# Tuning a nanobody against the MCM-like protein MJ0961

The target sequence, from the MCM-like protein MJ0961 of Methanocaldococcus jannaschii: RNEELIETLNELGRKKNIIDILSNYLISQIKGYELVKKAIFLQQIKGAFKFLPDGTPLRRDSHILLITDPGIGKSTMLRRIARLFPQNAYASVTTATGGGLTAIVTREATEIGDGWVVKPGVFVRANEGTACIDELTVDKNVMKYILEAMESQTIHVNKGGINVKLPARCAVLAACNPKRGRFDRNLTVIEQIDIPAPLLSRFDLIFPLMDKPNRKSDEEIAEHILNTHIETATKDYKILGAIDIDGITVDEKLLKYYIIYARSCAYIEENQDLYLGEFDETKLIMPYLTDKAKKMIKKYYLEMRKLGEGDNPIPITARQLEAIIRIAEMHAKARLSDKVEDVDAEVAISIIDDCLKQVAYD

The starting binder, a 121-residue nanobody: EVQLVESGGGVVQPGGSLRLSCAASGFTFSSYALYWYRQAAGIERELIASIDTGGDTNYVDSVKGRFTISRDNSENTMYLQMNSLRAEDTGLYYCATDYYDFLTGSEYDYWGQGTLVTVSS

Computed backbone of the complex, before any changes:
């Protein structure tokens, strides 16, 4: 049975457009925005697991910020990702506290007196997963806790004789509205972001999603809704929320298996339950950066640095280089490859370049 | 300035009920855990109930099933519903909160003045 599943997953990985198909399937509630959907899908795959010489793990996660007009479906998208895996978690800043995001420390009665109890917050619960943070700009006091959690990736609690370090190594998928609630087409995107620069700089990808009237898009949305209500064929069973890819039926369960399989670089121990996603990361064969991919990424980075020598509102740093590498690794893993090739570098560059151009110049 | 003000204490017969209230001000009420302590004559204060920011509760064994702690974040008020009261429940009841700032590591304890509960026949 695992052999049939593995054969199916490998067959999917060989399909030329598999990443585009699965990313659209993952976020099927929203039409369009293919590049955003691809970025979020790749975020779930994670970059290569690597160590510095001193044993410190390199960051595998990319952080994504969505800045949207109302009605785009940002909360639906975030909740969809939060429910994708048990290690994913959701919080809205409107209902969250600094403790609820990081750690709650309380006293509880015990048989021998009272004692301190530490309960993990959202960032700790999302360790090794994705923290989905909605309405990021609603409460500026809460932003400082988000910034600290993203910077440190460790929640250090030192209270009442308790001295613990809680890991909070998670990807962040955050969303907010523009400063005035809706994008003003007379202003640039950067002028409409109500987020302090230190926090904004922690996001590798910033996507503006504007609600622009589009007659063709409206027709496609209407057709999708109508077709969902009409589809009742009894002779040809179709499972709602499944798609067919060259004779393979892909549903939620198979999507999850594919992501886990790609994340593990197709590693499976005998009798391991792939559904649980448990594996020994030290045994993984991570994709390596080919010379051609390396040259492409380096060339793009140096060109960005050259353009940034003037007065550029978005600083160009080594962080962008690392982000491109992580995204290229994610793309290589998503197609079940042990190599980061020029096609992977090209996609990573296009995603980063599109984000930078939209935020800085649009 | 942080303030915690208890009310609802009084004299009650064994088996009776009382509801204590703790009105809070001077801090973001929803962000902090809240506690009820009691102190009988000649005895140290005892933590009897706690409620965290998520509404999870904890009780000392002697009051489990008889006392219920609750909070109303919209009214900045914590409650203690005390049922099936016993003579040994007699004492001064305090509400408390503690403050812990994850960013600075600062911590403070805040206490109310107490409200007296007397259970006697």
């Amino acid at each position: 049975r695992n052999e049939e599943l593995i054969e199916t997953l490998n067959e999917l990985g060989r399909k030329k457009n598999i990443i585009d198909i699965l990313s659209n399937y993952l976020i099927s509630q929203i039409k369009g925005y293919e590049l955003v959907k691809k970025a979020i899908f790749l975020q779930q795959i994670k970059g290569a697991f690597k160590f510095l010489p001193d044993g410190t793990p390199l960051r595998r996660d990319s952080h994504i910020l969505l800045i949207t007009d109302p009605g785009i479906g940002k909360s639906t998208m975030l909740r969809r990702i939060a429910r994708l895996f048990p290690q994913n978690a959701y919080a809205s800043v409107t209902t969250a506290t600094g403790g609820g995001l990081t750690a709650i420390v309380t006293r509880e009665a015990t048989e021998i007196g009272d004692g301190w109890v530490v309960k993990p917050g959202v960032f700790v619960r999302a360790n090794e997963g994705t923290a989905c943070i909605d309405e990021l700009t609603v409460d500026k006091n809460v932003m400082k806790y988000i910034l600290e959690a993203m910077e440190s990736q460790t929640i250090h609690v030192n209270k009442g004789g308790i001295n613990v370090k809680l890991p909070a190594r998670c990807a962040v998928l955050a969303a907010c509205n523009p400063k005035r609630g809706r994008f003003d087409r007379n202003l640039t995107v950067i002028e409409q972001i109500d987020i302090p620069a230190p926090l904004l700089s922690r996001f590798d990808l910033i996507f503006p999603l504007m609600d622009k009237p589009n007659r063709k898009s409206d027709e496609e949305i209407a057709e999708h809704i109508l077709n969902t209500h009409i589809e009742t064929a009894t002779k040809d069973y179709k499972i709602l929320g499944a798609i067919d890819i060259d004779g393979i039926t892909v549903d939620e369960k198979l999507l999850k298996y594919y992501i886990i399989y790609a994340r593990s670089c197709a590693y499976i121990e005998e009798n391991q339950d792939l559904y649980l996603g448990e594996f020994d990361e030290t045994k993984l064969i991570m994709p390596y950066l080919t010379d051609k991919a390396k040259k492409m990424i380096k060339k793009y980075y140096l060109e960005m640095r050259k353009l940034g020598e003037g007065d550029n509102p978005i600083p160009i740093t080594a962080r962008q280089l690392e982000a491109i590498i992580r995204i290229a690794e994610m793309h290589a893993k998503a197609r079940l490859s042990d190599k980061v090739e020029d096609v992977d570098a090209e996609v990573a560059i296009s995603i980063i370049d599109d984000c930078l151009k939209q935020v800085a110049y649009d | 300035e942080v303030q915690l003000v208890e009310s609802g204490g009084g004299v009650v017969q064994p088996g009776g009920s009382l509801r204590l209230s703790c009105a809070a001000s001077g801090f973001t009420f929803s962000s902090y855990a809240l506690y009820w302590y009691r102190q009988a004559a000649g005895i140290e204060r005892e933590l009897i109930a706690s409620i965290d920011t998520g509404g999870d509760t904890n009780y000392v064994d002697s009051v489990k099933g008889r006392f219920t702690i609750s909070r109303d974040n919209s009214e900045n008020t914590m409650y203690l519903q005390m049922n099936s009261l016993r003579a040994e429940d007699t004492g001064l009841y305090y509400c408390a909160t503690d403050y812990y700032d994850f960013l600075t590591g600062s911590e403070y304890d805040y206490w109310g003045q107490g409200t007296l509960v007397t259970v006697s026949s």

The site centers on two stretches of target strand, Ala103 to Ala109 and Thr154 to Lys159, flanked by a loop carrying Thr97 and a helix carrying Lys144, Tyr145 and Glu148. The nanobody's CDR1 and CDR2 loops and nearby framework meet the first stretch, while CDR3 meets the second and the helix. Numbering runs sequentially along each chain, without an antibody scheme.

All structures and binding outcomes here are computed, not measured. Each mutant is made from the running best and compared with it.

## Ala33→Thr/Asp98→Glu

How does Ala33→Thr/Asp98→Glu compare with the starting design in affinity?

Prediction: It falls short, so the start remains the running best.

Originally, CDR1's Ala33 rests on target Thr106, while CDR3's Asp98 lies against target Trp116 and forms a salt bridge with Lys159. The mutant cannot be placed reliably. Both replacements are larger, but neither can be singled out as the cause.

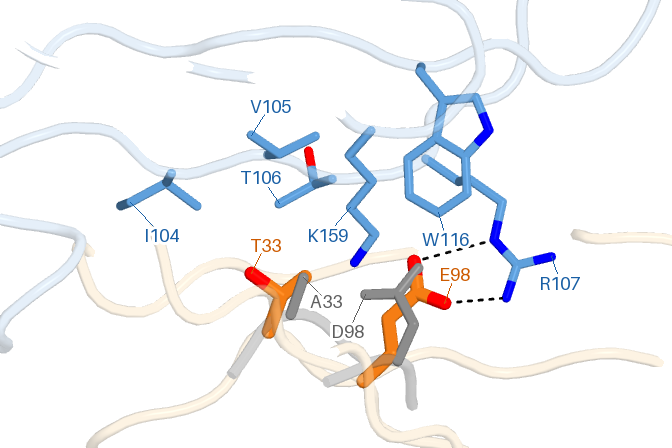
Ala33→Thr/Asp98→Glu near target Thr106, Trp116 and Lys159, with old side chains gray, new ones orange and target residues blue. The close-ups each come from a single predicted structure, whose polar contacts are dashed; the discussion ignores those that don't recur across predictions.

## Tyr35→Val

Is Tyr35→Val positive, negative or null for affinity?

Prediction: Negative, most likely, and Tyr35 stays.

This CDR1 tyrosine leans on target Arg107 and hydrogen-bonds to its backbone. With valine, no dependable binding geometry emerges, plausibly because it has neither the ring's reach nor its hydroxyl.

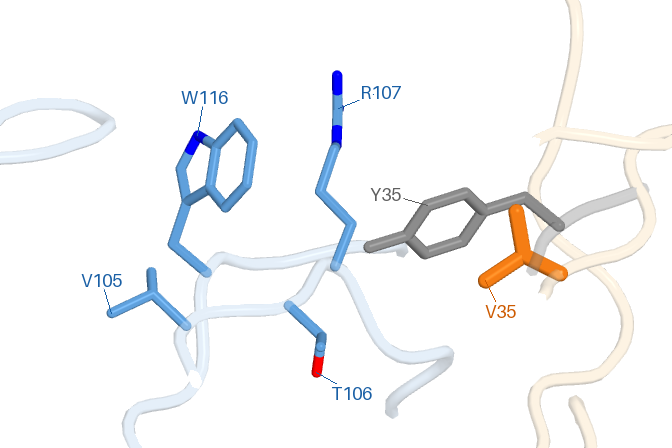
Tyr35→Val beside target Thr106, Arg107 and Trp116.

## Ala33→Ser

Would you keep Ala33→Ser or drop it?

Prediction: Keep it; modelled binding improves, making this the running best.

Both residues sit against target Thr106. A small hydroxyl may suit that polar neighbor, but no new hydrogen bond appears, so the contacts leave the gain unexplained.

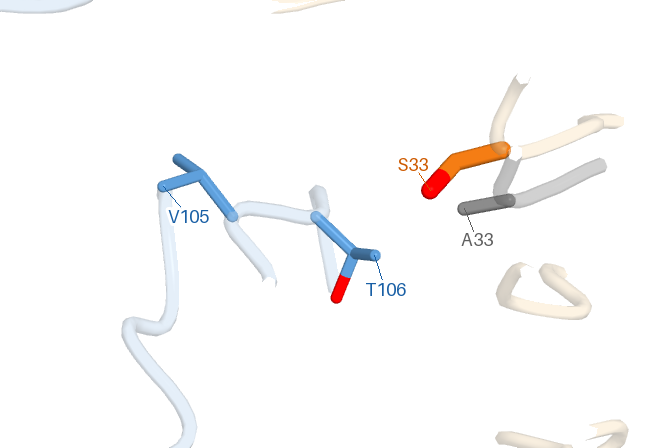
Ala33→Ser beside target Val105 and Thr106.

## Ser31→Asp/Ser33→Thr/Tyr100→Trp

Does binding get better or worse with Ser31→Asp/Ser33→Thr/Tyr100→Trp?

Prediction: Most likely neither, and the mutant is set aside.

In CDR1, Asp31 newly grazes target Thr97 and Thr33 keeps the Thr106 contact. In CDR3, Trp100 still covers the target strand and adds His156, but loses tyrosine's hydrogen bond to the Asn158 backbone. Elsewhere, binder Thr53 gains a hydrogen bond while Tyr37 and Ser50 give some up. Gains and losses may cancel.

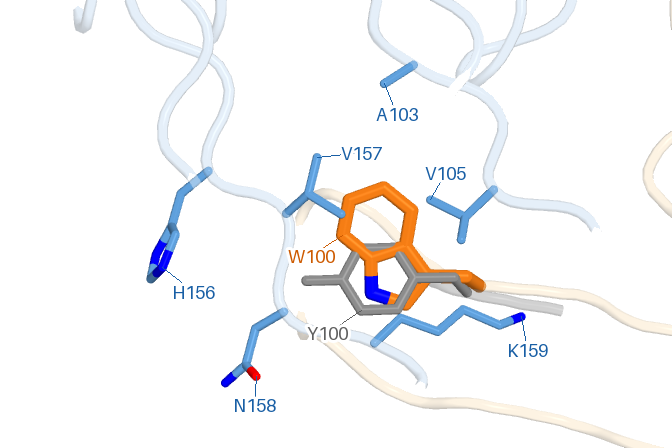
Tyr100→Trp with target Val105 and His156 through Lys159.

## Asp56→Gln/Leu103→Lys

What does Asp56→Gln/Leu103→Lys do to binding?

Prediction: Decline. The drop is large, and neither mutation is kept.

CDR2's Asp56 only brushes target Lys119, whereas CDR3's Leu103 nestles against target Lys144, Tyr145 and Glu148. The mutant has no trustworthy placement. Putting a charge in that hydrophobic side chain's place is a reasonable suspect, though it is not tested alone.

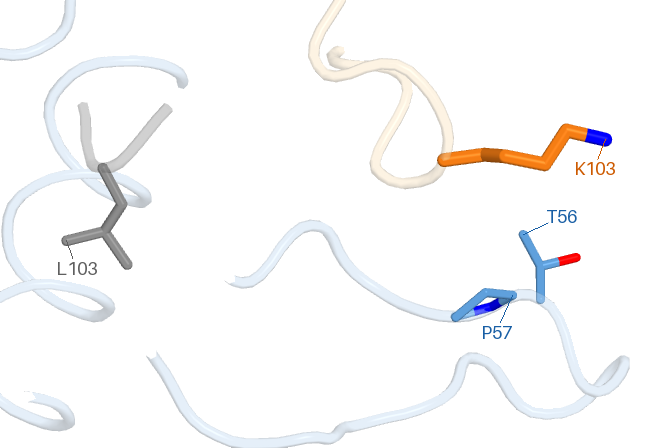
Leu103→Lys, with the old binder laid onto the new pose, near target Thr56 and Pro57.

## Ser31→Asp/Ser33→Ile

What is the call on Ser31→Asp/Ser33→Ile: keep, cut or indifferent?

Prediction: Keep; computed binding improves, and both mutations carry forward.

Ile33 retains serine's contact with target Thr106 and also reaches Ile104, while Asp31 skims Thr97. The added hydrophobic contact may outweigh the lost hydrogen bond between binder Tyr37 and target Asp114, although Asp31 could contribute too.

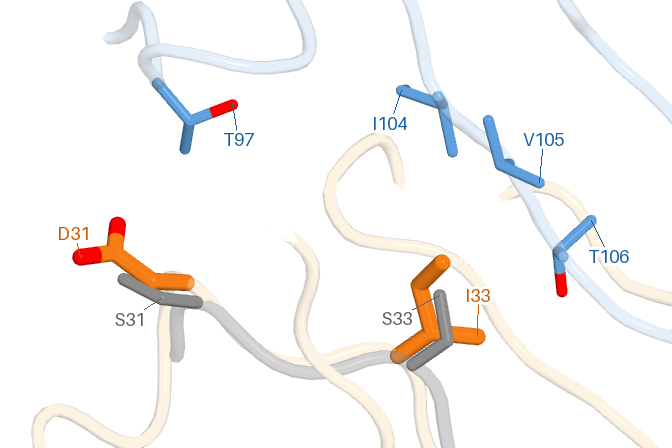
Ser31→Asp/Ser33→Ile with target Thr97, Ile104 and Thr106.

## Ile33→Thr/Phe102→Trp

How does Ile33→Thr/Phe102→Trp measure up to the running best in affinity?

Prediction: It probably falls short, and is not adopted.

CDR3's Phe102 touches only target Ile155. Tryptophan adds Tyr145, Glu148 and a hydrogen bond to Thr102 on the target. However, Thr33 gives up target Ile104, binder Tyr35 loses a hydrogen bond to Thr106, and binder Asp98 loses its salt bridge to Lys159. These losses may outweigh the larger ring's contacts.

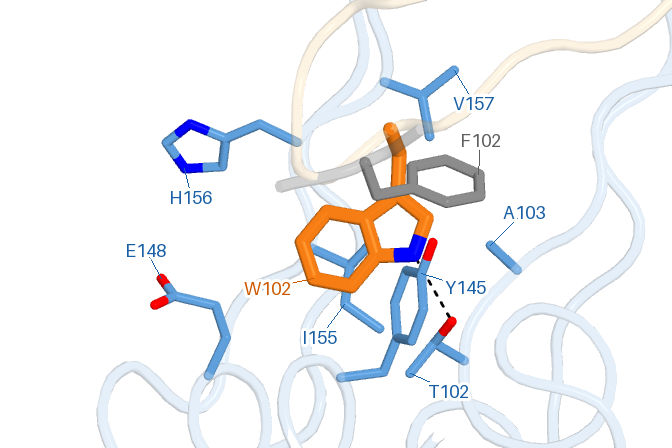
Phe102→Trp among target Thr102, Tyr145, Glu148 and Ile155.

## Thr53→Asn/Phe102→Gln

Would you rate Thr53→Asn/Phe102→Gln positive, negative or null for affinity?

Prediction: Strongly negative, most likely, so the running best stands.

Beforehand, CDR2's Thr53 lightly touches target Thr97 and Ile104, and Phe102 meets Ile155. Afterward, the complex cannot be modelled with confidence. Both mutations put polar amides beside a target isoleucine, which may be a poor chemical match.

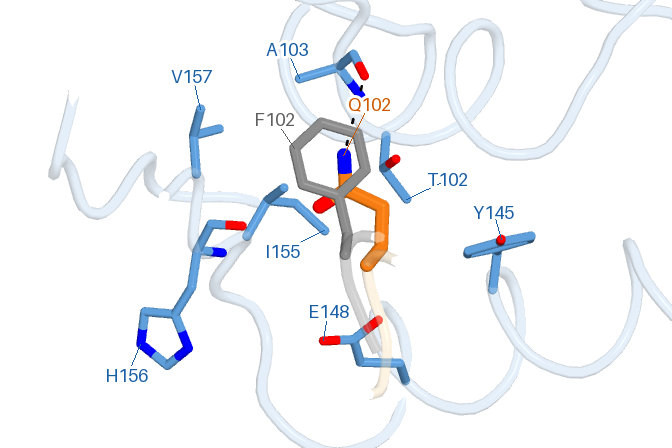
Phe102→Gln with target Tyr145, Ile155 and Val157.

## Ile33→Thr/Thr53→Asn/Asn58→His/Phe102→Met

Should Ile33→Thr/Thr53→Asn/Asn58→His/Phe102→Met be kept or dropped?

Prediction: Drop it; expected binding suffers badly.

Besides altering the residues facing target Ile104 and Ile155, this mutant replaces CDR2's Asn58, which lies against target Glu108 and hydrogen-bonds to the Ala109 backbone. No reliable arrangement results, and blame cannot be divided among the four changes.

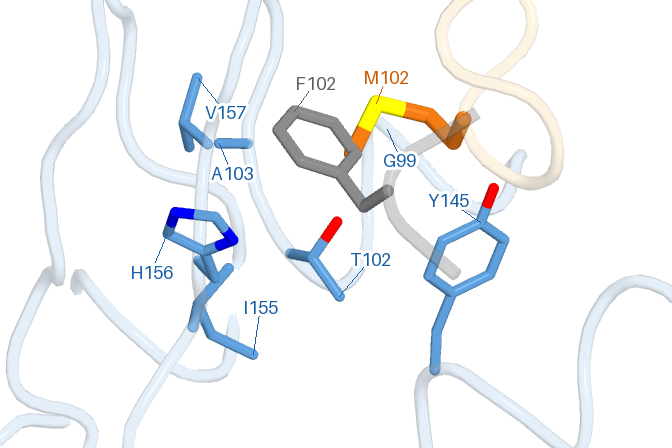
Phe102→Met with target Thr102, Tyr145 and Ile155.

## Ile33→Thr/Thr53→Ile/Phe102→Trp/Ser106→Arg

Is binding worse or better with Ile33→Thr/Thr53→Ile/Phe102→Trp/Ser106→Arg?

Prediction: Slightly better, most likely, and all four join the running best.

Thr33 and Trp102 make the same trade as before, but now Ile53 presses against target Thr97 and Ile104, perhaps replacing what Ile33 supplied. CDR3 position 106 has no lasting target contact as serine or arginine, though neighboring Glu107 takes over from Asp98 in bridging to target Lys159. Binder Tyr100 and Asp101 also gain contacts. Ile53, Arg106 or both appear to tip the balance.

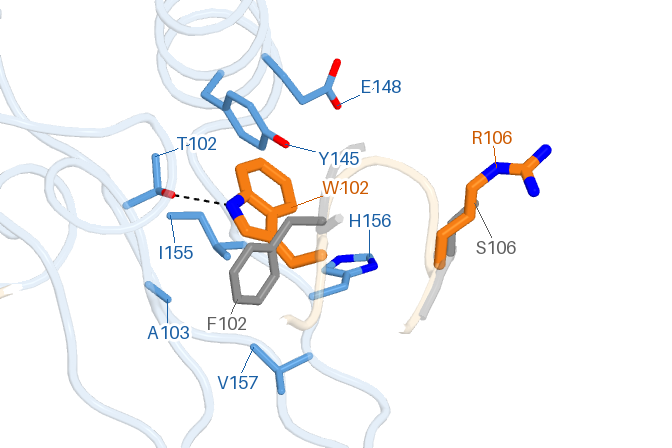
Phe102→Trp/Ser106→Arg, shown with target Thr102, Tyr145, Glu148 and Ile155.

## Ser30→Arg/Tyr110→His

What verdict describes the binding effect of Ser30→Arg/Tyr110→His?

Prediction: None. The running best is unchanged.

CDR1's Ser30 only grazes target Thr97. Arginine lies against it, hydrogen-bonds to the Ala96 backbone and forms a salt bridge with Asp139. CDR3 position 110 stays off the target. Elsewhere, binder Asp98 regains its salt bridge, but Asp101 and Trp102 lose target Tyr145, and Trp102 loses its hydrogen bond, possibly offsetting the gains.

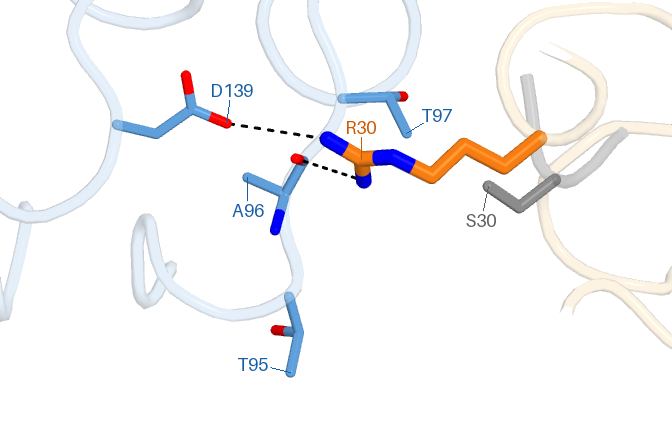
Ser30→Arg near target Ala96, Thr97 and Asp139.

## Ile53→Thr/Gly54→Tyr

Keep, cut or indifferent: where does Ile53→Thr/Gly54→Tyr land?

Prediction: Keep; modelled binding improves, and this becomes the running best.

CDR2's Gly54 has no consistent target contact. Tyrosine covers target Gly100 and Ile104 and hydrogen-bonds to the Gly100 backbone, while Thr53 touches the target more lightly than isoleucine did. The ring is the likelier source of the gain, since a target glycine leaves backbone accessible, but the mutations are not separated.

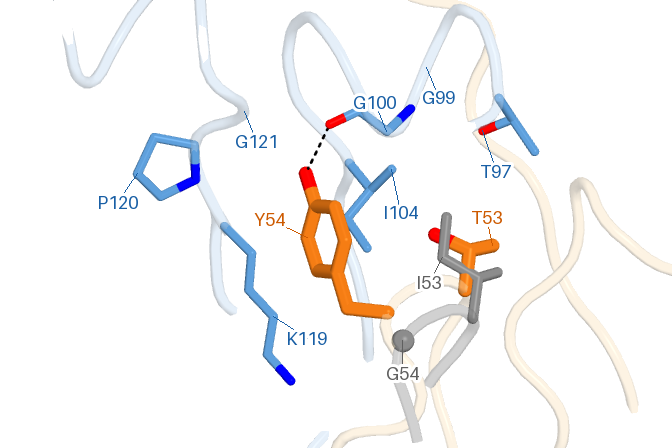
Ile53→Thr/Gly54→Tyr with target Thr97, Gly100, Ile104 and Pro120.

## Ser30→Thr

How does the affinity of Ser30→Thr compare with the running best?

Prediction: It matches closely, so Ser30 stays.

Either side chain merely brushes target Thr97, suggesting that an extra methyl adds little here. Framework Asp61 picks up contact with target Glu111, without evident benefit.

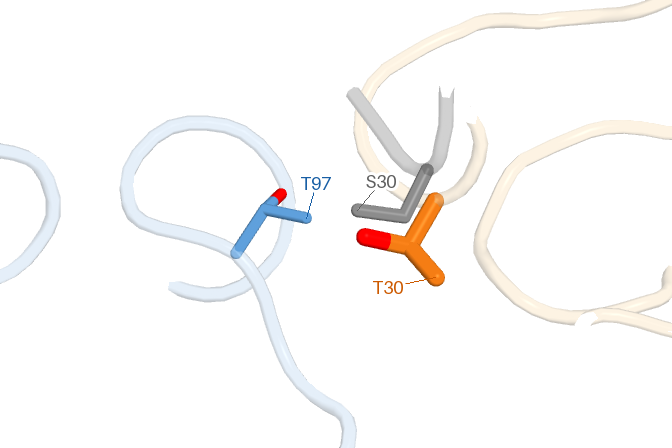
Ser30→Thr beside target Thr97.

## Tyr54→Gly/Leu103→Tyr

Does Tyr54→Gly/Leu103→Tyr rate as positive, negative or null for affinity?

Prediction: Strongly negative, most likely, and the mutant is discarded.

Glycine erases Tyr54's contacts with target Gly100 and Ile104. Tyr103 keeps target Tyr145 and Glu148 but loses Lys144. Binder Asp52 and Asp101 also stop resting against Ile104 and Tyr145, respectively. Disturbing two patches at once may explain the size of the drop.

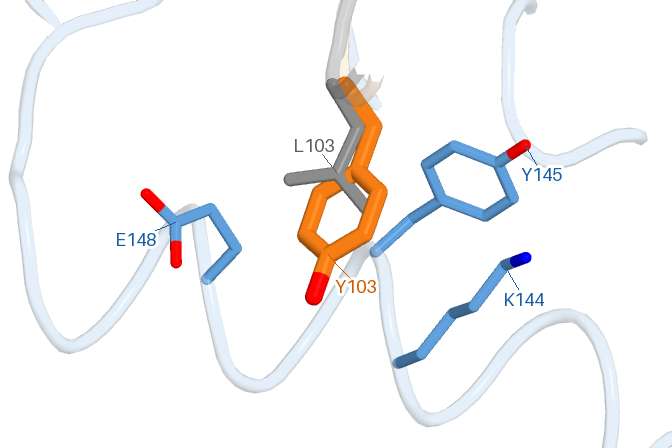
Leu103→Tyr with target Lys144, Tyr145 and Glu148.

## Ser30→Arg/Asp109→Glu

Would you keep or drop Ser30→Arg/Asp109→Glu?

Prediction: Keep it; computed binding improves, and both mutations are adopted.

Arg30 again replaces serine's glancing touch with fuller contact on target Thr97 and a hydrogen bond to the Ala96 backbone, this time without the salt bridge or the CDR3 losses. CDR3 position 109 has no stable target contact either way. Arginine plausibly helps when CDR3 is undisturbed, although Glu109 could act indirectly.

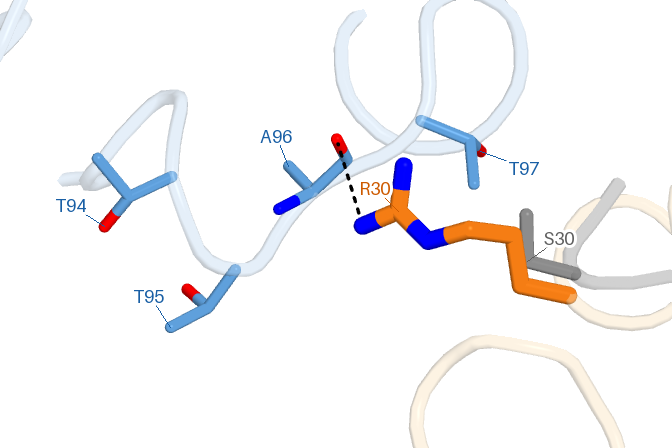
Ser30→Arg beside target Thr94 through Thr97.

## The final design and what the target wants

The overall best design: EVQLVESGGGVVQPGGSLRLSCAASGFTFRDYTLYWYRQAAGIERELIASIDTYGDTNYVDSVKGRFTISRDNSENTMYLQMNSLRAEDTGLYYCATDYYDWLTGREYEYWGQGTLVTVSS

It carries Ser30→Arg/Ser31→Asp/Ala33→Thr/Gly54→Tyr/Phe102→Trp/Ser106→Arg/Asp109→Glu and is predicted to bind far better than the start, with a confidently modelled interface.

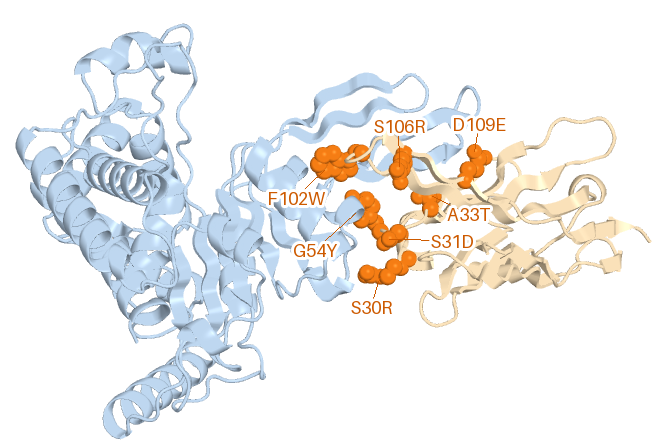
The final complex, with the target pale blue, the binder pale orange and side chains that differ from the start as orange spheres.

The predictions favor preserving the binder residues that hydrogen-bond to the target's strand backbone: Tyr35 at Arg107, Asn58 at Ala109 and Tyr100 at Asn158, although tryptophan appears tolerated at binder position 100. In CDR3, they also favor an aromatic ring at 102 against target Ile155, leucine at 103 against the helix, and an acidic side chain within reach of target Lys159.

Several predicted gains coincide with hydrophobic cover for target Ile104, supplied by binder Ile33, Ile53 or, finally, Tyr54. Binder position 33 accommodates serine, threonine or isoleucine against target Thr106, and a long arginine at 30 can reach the target's Ala96 backbone.

The predictions argue against shrinking Tyr35 to valine. With less certainty, because these changes come in combinations, they also disfavor removing Tyr54, or placing asparagine at 53, glutamine or methionine at 102, or lysine or tyrosine at 103. Above all, they favor adding contacts without giving up too many elsewhere.